Nanobody substitutions against an eCIS core domain from Bacteroidota

The nanobody covers a mostly helical surface on an eCIS core domain-containing protein from Bacteroidota. Glutamates and arginines lie there among a leucine, a valine and a tryptophan, and nearby loops contribute an asparagine and a tyrosine. Nothing here is measured in a laboratory: the structures and the effect of every mutant are computed.

Target sequence: MKVRIKENSLLAKIAARKMKADKVAIVFGNTIHLHQTTRTEFLDNKEWVCHELKHVEQYKRNGFVVFICKYLFDWLKNGYYNNKFEVEARRSELEIEKIKTTEFI

Starting nanobody sequence: QVQLQESGGGLVQAGGSLRLSCVASGRSISTDKMVWFRQAPGKERKFVAAIVDEFTRYAESVKGRFTISRDNAKNTVHLQMNSLKPEDTAVYYCHSYDTLNKDNYWGKGTQVTVSS

The predicted pose of the binder on its target:
């Protein structure tokens, strides 16, 4: 799987402000957008990488627009933490060896 | 200041059981990925078991013998070790991944020695 990393992303900066967070990674399609963390720092944090890679897979599996709609609907129903897509992403942190099959561009 | 403290190690005969505990202080670990690693003398630190939410994963060498569990009310993670073998002899380390701050924390370890 090929995944793009974008440092200093405006999208991630906006997300960081809304979440009142310093470091943010947010996925849009096949791109992981970073704010206040570098590519190297992010890639060294294997659990975080696995979490965001699951979101990339969710986009690929559902399609871009459909995933966004499903994510927001589940958020409204279950909240952020219990959002089924967030639960699935946290579970993927148990399998950090799967990072080896990803090419970061 | 975040601290992880392991306990429950000791000397046990092969076939016996031990229960390790890892108590966290300074923050809640209820949303963390918690991991047990072990390190035998002169060897690399190796994965043993992990838990995040209700999901668990085990090293093949310990499946069916070890059980990881979490008690969020006591801010504690346990490793129940049954049917112990001499090759389980190691220092066991508790590790916490903080999903909010993206930080990692390590305990100081507890010695487990399994005699034949």
């Amino acid at each position: 799987m090929k995944v793009r990393i974008k440092e200093n992303s405006l999208l991630a900066k906006i997300a960081a402000r809304k979440m009142k967070a310093d470091k943010v990674a947010i996925v849009f399609g096949n791109t992981i957008h970073l704010h206040q963390t570098t590519r190297t720092e992010f890639l060294d944090n294997k659990e975080w990488v696995c979490h965001e890679l699951k979101h990339v897979e969710q986009y690929k599996r559902n399609g871009f627009v459909v995933f966004i709609c499903k994510y927001l609907f589940d958020w409204l129903k279950n909240g952020y933490y219990n959002n089924k897509f967030e639960v699935e992403a946290r579970r993927s942190e148990l399998e950090i060896e799967k990072i080896k099959t990803t090419e970061f561009i | 200041q975040v601290q992880l403290q392991e306990s429950g190690g000791g000397l046990v005969q092969a076939g016996g059981s031990l229960r390790l505990s890892c108590v966290a202080s300074g923050r809640s670990i209820s949303t963390d990925k918690m991991v047990w690693f072990r390190q035998a003398p002169g060897k690399e630190r190796k994965f043993v078991a992990a838990i995040v939410d209700e999901f668990t994963r085990y090293a093949e060498s310990v499946k069916g013998r070890f059980t990881i569990s979490r008690d969020n009310a006591k801010n504690t993670v346990h490793l129940q070790m049954n049917s112990l073998k001499p090759e389980d002899t190691a220092v066991y380390y508790c590790h916490s991944y903080d999903t909010l701050n993206k930080d990692n924390y390590w305990g100081k370890g507890t010695q487990v020695t399994v005699s034949s």

Numbering runs sequentially along each chain and follows no antibody scheme. All substitutions are in the nanobody, and each mutant is compared with the baseline, the best design up to that point.

K102H, in CDR3, leaves the ranking essentially unchanged. Like the lysine, the histidine lies against target W48 and hydrogen bonds to target N45 through its backbone, so neither contact seems to need lysine. Elsewhere, binder D103 gains a salt bridge to target K23, while binder Y97 loses its packing against N45. The substitution is not kept.

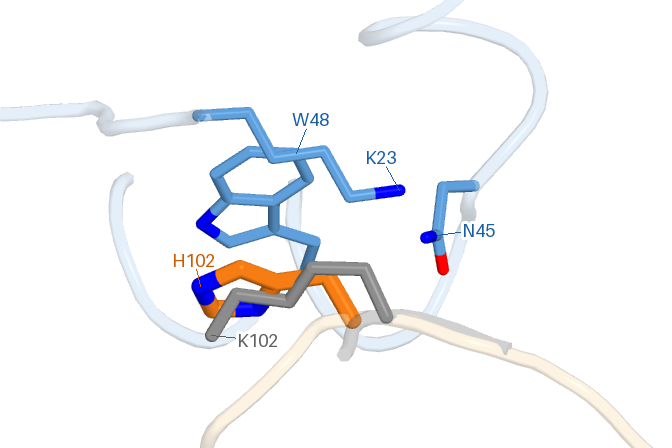
K102H is shown with target K23, N45 and W48, with the old side chain in gray, the new one in orange and target residues in blue. Dashes in these pictures mark polar contacts in a single prediction; the description keeps to bonds found in a majority of the models.

L100F, also in CDR3, has no appreciable effect on predicted affinity. The leucine makes no persistent contact with the target, whereas the phenylalanine reaches target Y81. Aromatic rings often pair favorably, but this added contact brings no evident benefit, and L100 stays.

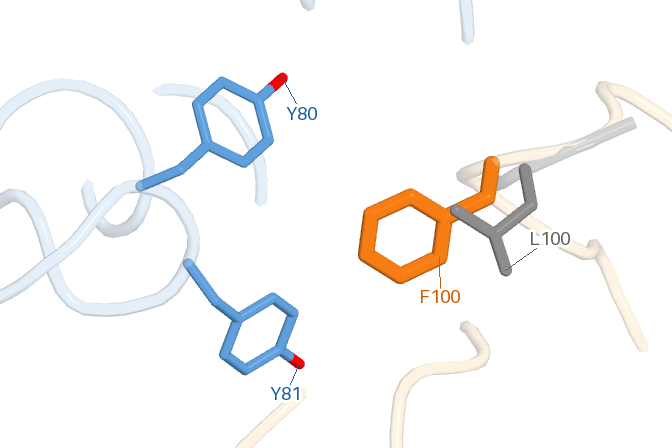
L100F is shown beside target Y80 and Y81.

Combining F55I in CDR2 with Y97N in CDR3 makes the modelled interface deteriorate sharply, and the mutant cannot be placed reliably on the target. In the baseline, F55 rests against target V87 and R91, while Y97 lies against target N45 and E47 and hydrogen bonds to N45. Both replacements remove a broad ring, which probably costs contact area, but their effects cannot be separated.

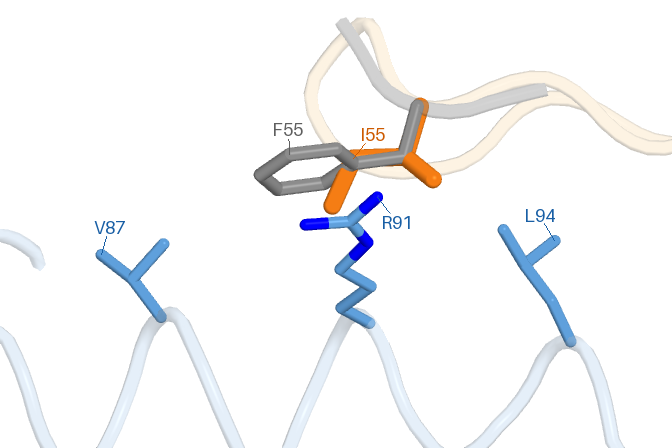
F55I is shown near target V87, R91 and L94, with the mutant laid onto the baseline pose.

Y97H alone ranks far worse and also yields no dependable binding geometry. Histidine is aromatic and can hydrogen bond, but it is shorter than tyrosine. A plausible inference is that spanning target N45 and E47 takes the longer side chain, so Y97 remains.

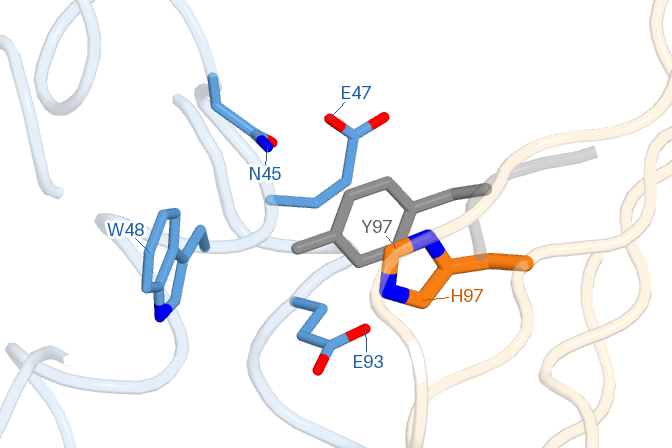
Y97H is shown with target N45, E47, W48 and E93.

A50F, in CDR2, is expected to reduce affinity greatly. The alanine only grazes target L94, and with phenylalanine the position of the nanobody becomes uncertain. Although a larger hydrophobic group might seem a natural partner for leucine, the ring probably needs more room than this site offers.

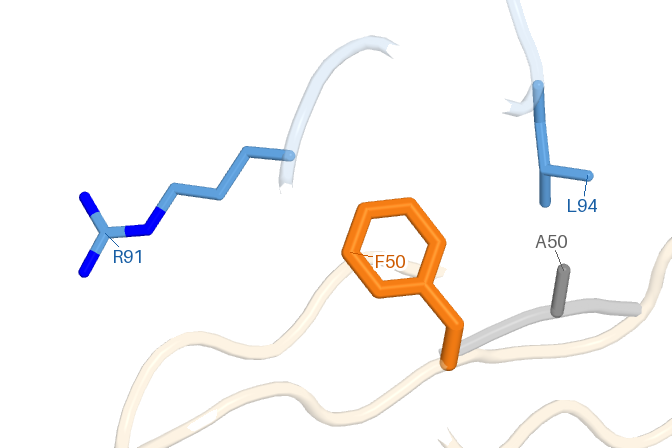
A50F is shown near target R91 and L94.

With K33R in CDR1, the ranking falls steeply and no trustworthy complex emerges. The lysine sits against target E47, E93 and L94, forming a salt bridge with E47 and a hydrogen bond to the backbone of E93. Arginine preserves the charge, so the likely problem is shape: its wide, flat guanidinium group may not fit where the compact amine does. K33 is retained.

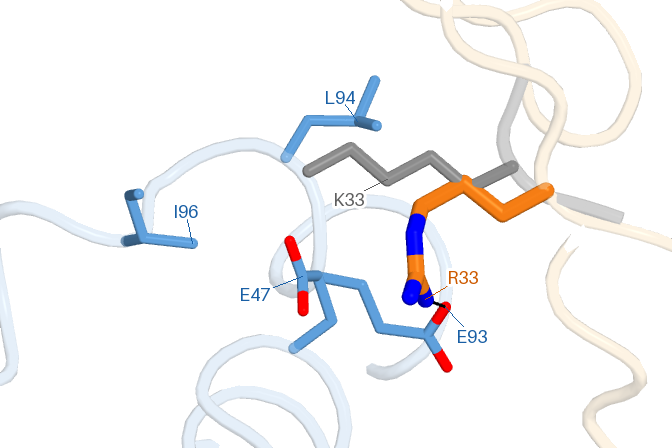
K33R is shown among target E47, E93, L94 and I96.

N104H, in CDR3, is expected to enhance affinity substantially. The asparagine makes only marginal contact with target E47, whereas the histidine hydrogen bonds to it. The imidazole ring presumably holds a donor in a better position for the glutamate, adding a polar contact to a residue already engaged by binder K33 and Y97. This mutant becomes the baseline.

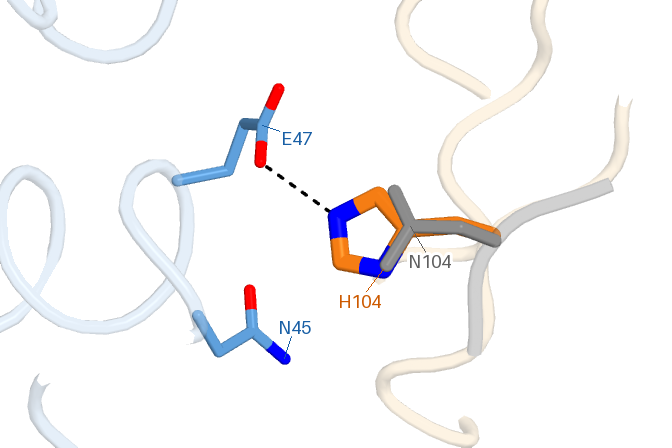
N104H is shown with target N45 and E47.

Together, R57P in CDR2 and Y97L in CDR3 rank far below the new baseline, with no credible placement on the target. R57 normally lies along target L94, hydrogen bonds to its backbone and forms a salt bridge with target E97. Proline can supply neither polar interaction, and leucine lacks the ring that binder Y97 presents to target N45 and E47. Either change could account for the loss, and neither is kept.

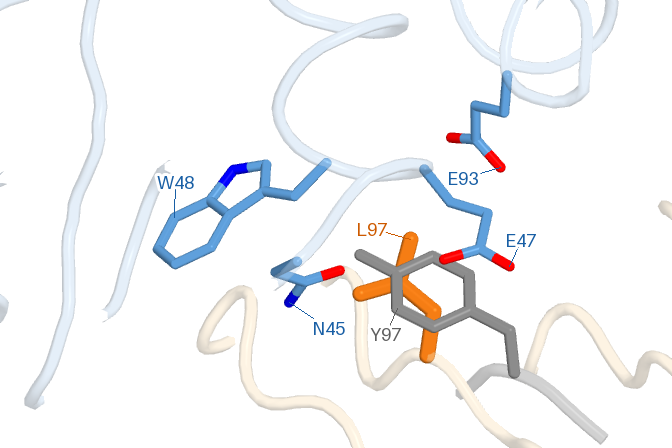
Y97L is shown with target N45, E47, W48 and E93.

The modelled interface deteriorates markedly with D53N in CDR2, to the point that the binding mode is unresolved. The aspartate forms a salt bridge with target R90 and a hydrogen bond with target Y81. Asparagine has nearly the same size and shape but is neutral, which suggests that the negative charge matters here.

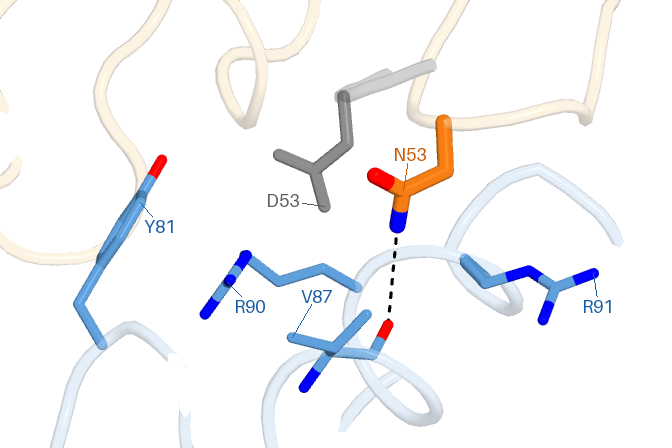
D53N is shown with target Y81, V87, R90 and R91.

The double mutant F55L and K102N is predicted to bind much more weakly, and its orientation is unreliable. Leucine replaces the ring lying against target V87 and R91, while asparagine shortens the side chain resting on target W48. Both mutants lacking F55 fare badly, consistent with a need for its flat surface, but each carries a second substitution that could be responsible.

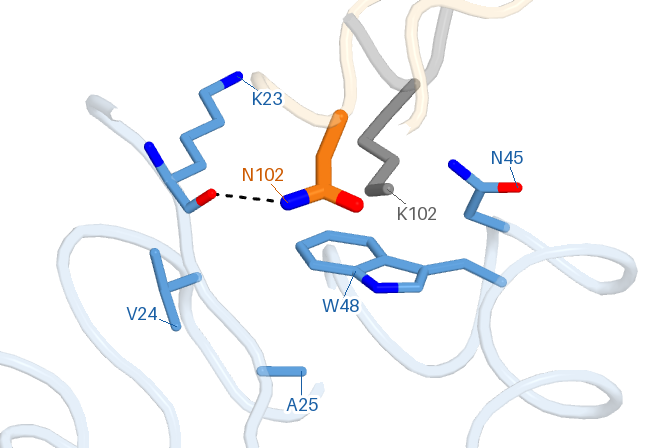
K102N is shown with target K23, V24, A25, N45 and W48.

Pairing D53T with T56F, both in CDR2, ranks far worse and gives no well-defined complex. Threonine removes the charge that pairs with target R90, and phenylalanine adds bulk where T56 merely brushes target L94. Given the result for D53N, the lost charge may be explanation enough, leaving the effect of T56F unknown.

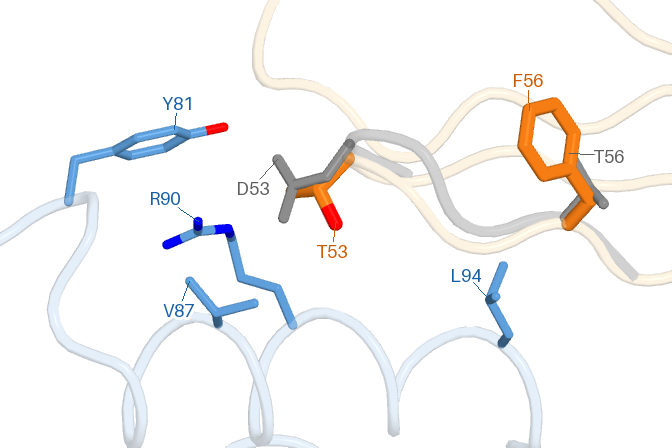
D53T and T56F are shown near target Y81, V87, R90 and L94, with the mutant laid onto the baseline pose.

D53S is expected to reduce affinity severely. Serine hydrogen bonds to target R90, but the salt bridge and the bond to target Y81 are gone. CDR3 contacts shift too: binder H104 exchanges its hydrogen bond to target E47 for one to target N45, and binder Y97 gains one to the backbone of target W48. A neutral hydrogen bond apparently cannot stand in for the ion pair, so D53 stays.

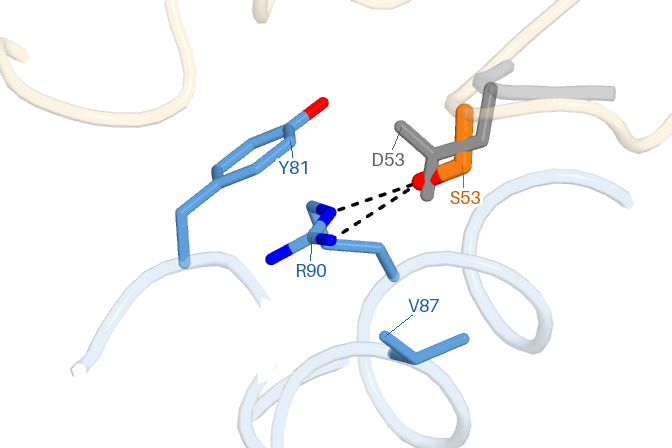
D53S is shown with target Y81, V87 and R90.

T56V ranks about level with the baseline. Valine swaps the threonine hydroxyl for a methyl group and, like threonine, only skims target L94. The hydroxyl thus appears dispensable, but the added hydrophobicity finds little to act on, and the substitution is not adopted.

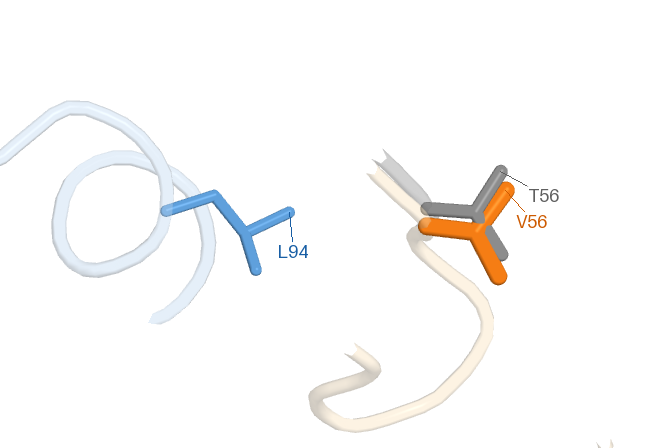
T56V is shown beside target L94.

With I51L in CDR2, the modelled interface neither improves nor deteriorates noticeably. Both isomers have only glancing contact with target L94, so moving the branch point changes little that the target encounters. I51 is retained.

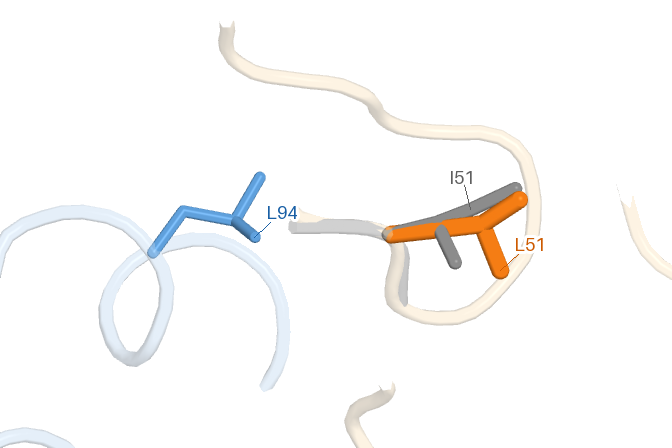
I51L is shown beside target L94.

A50P in CDR2 together with T99A in CDR3 ranks better. Proline turns the alanine's faint contact with target L94 into real packing, while position 99 goes from grazing target E93 to having no lasting contact. The compact ring may fill space that phenylalanine would overfill, although the gain cannot be assigned to either substitution alone. Both enter the baseline.

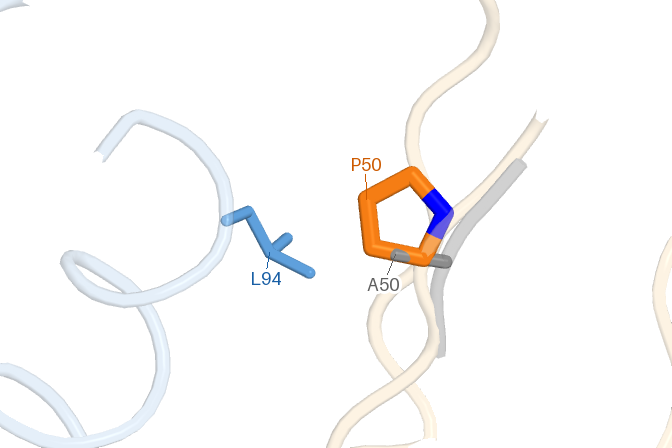
A50P is shown beside target L94.

P50V is expected to reduce affinity. Valine still sits against target L94, so the contacts do not explain the decline. The particular shape of proline or its constraint on the backbone may matter, and P50 is kept.

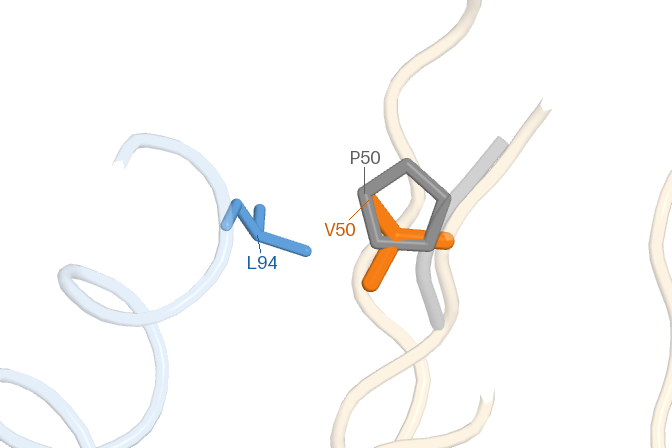
P50V is shown beside target L94.

The modelled interface improves with A99R. Where alanine has no stable partner, arginine reaches target E93 and forms a salt bridge. It also lies against target R90, bringing two positive charges close together. The new ion pair and packing appear to outweigh that repulsion, perhaps helped by binder D53 already pairing with R90. This mutant becomes the baseline.

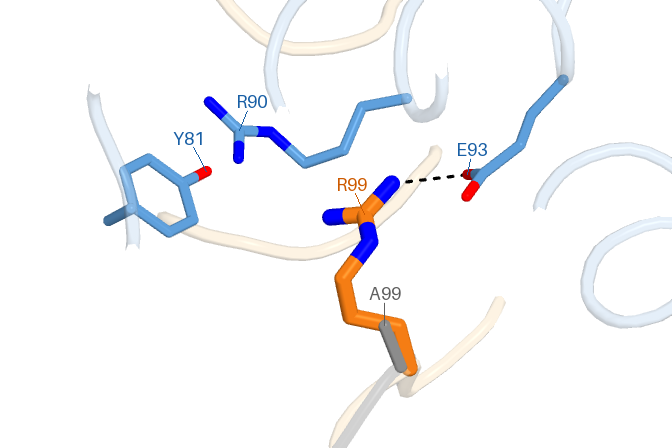
A99R is shown with target Y81, R90 and E93.

The best design overall carries A50P, T99R and N104H relative to the starting nanobody. It ranks far better than the start, and its interface is predicted with confidence.

Final nanobody sequence: QVQLQESGGGLVQAGGSLRLSCVASGRSISTDKMVWFRQAPGKERKFVAPIVDEFTRYAESVKGRFTISRDNAKNTVHLQMNSLKPEDTAVYYCHSYDRLNKDHYWGKGTQVTVSS

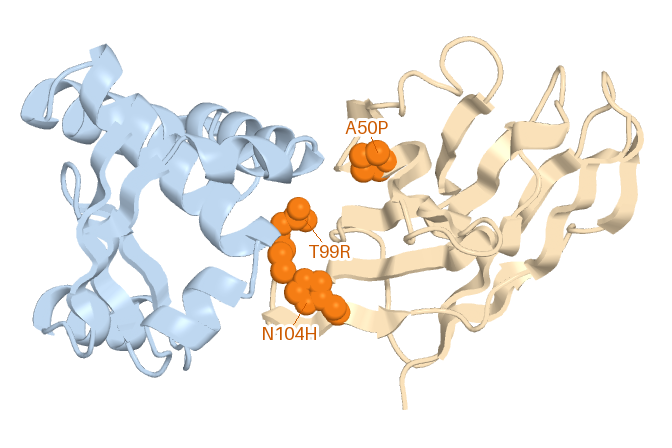
The whole final complex is shown with the target in pale blue, the nanobody in pale orange and the side chains that differ from the start as orange spheres.

On this target, the predictions favor a binder that meets each charged group with a partner of suitable shape. Target E47 is served by lysine at binder position 33 and a hydrogen-bonding histidine at 104, and target E93 by arginine at 99. Target R90 calls for a negative charge, supplied by aspartate at 53, which also hydrogen bonds to target Y81. Tyrosine at 97 is preferred across target N45 and E47, and target L94 is best met by a compact proline at 50, alongside binder V52.

Phenylalanine at 55, against target V87 and R91, and arginine at 57, reaching target L94 and E97, look worth preserving, though they are changed only in double mutants. Positions 51, 56, 100 and 102 tolerate the single substitutions tried without predicted gain. The predictions argue against neutralizing position 53, shortening the side chain at 97, placing a large ring at 50, or assuming that arginine can replace lysine at 33.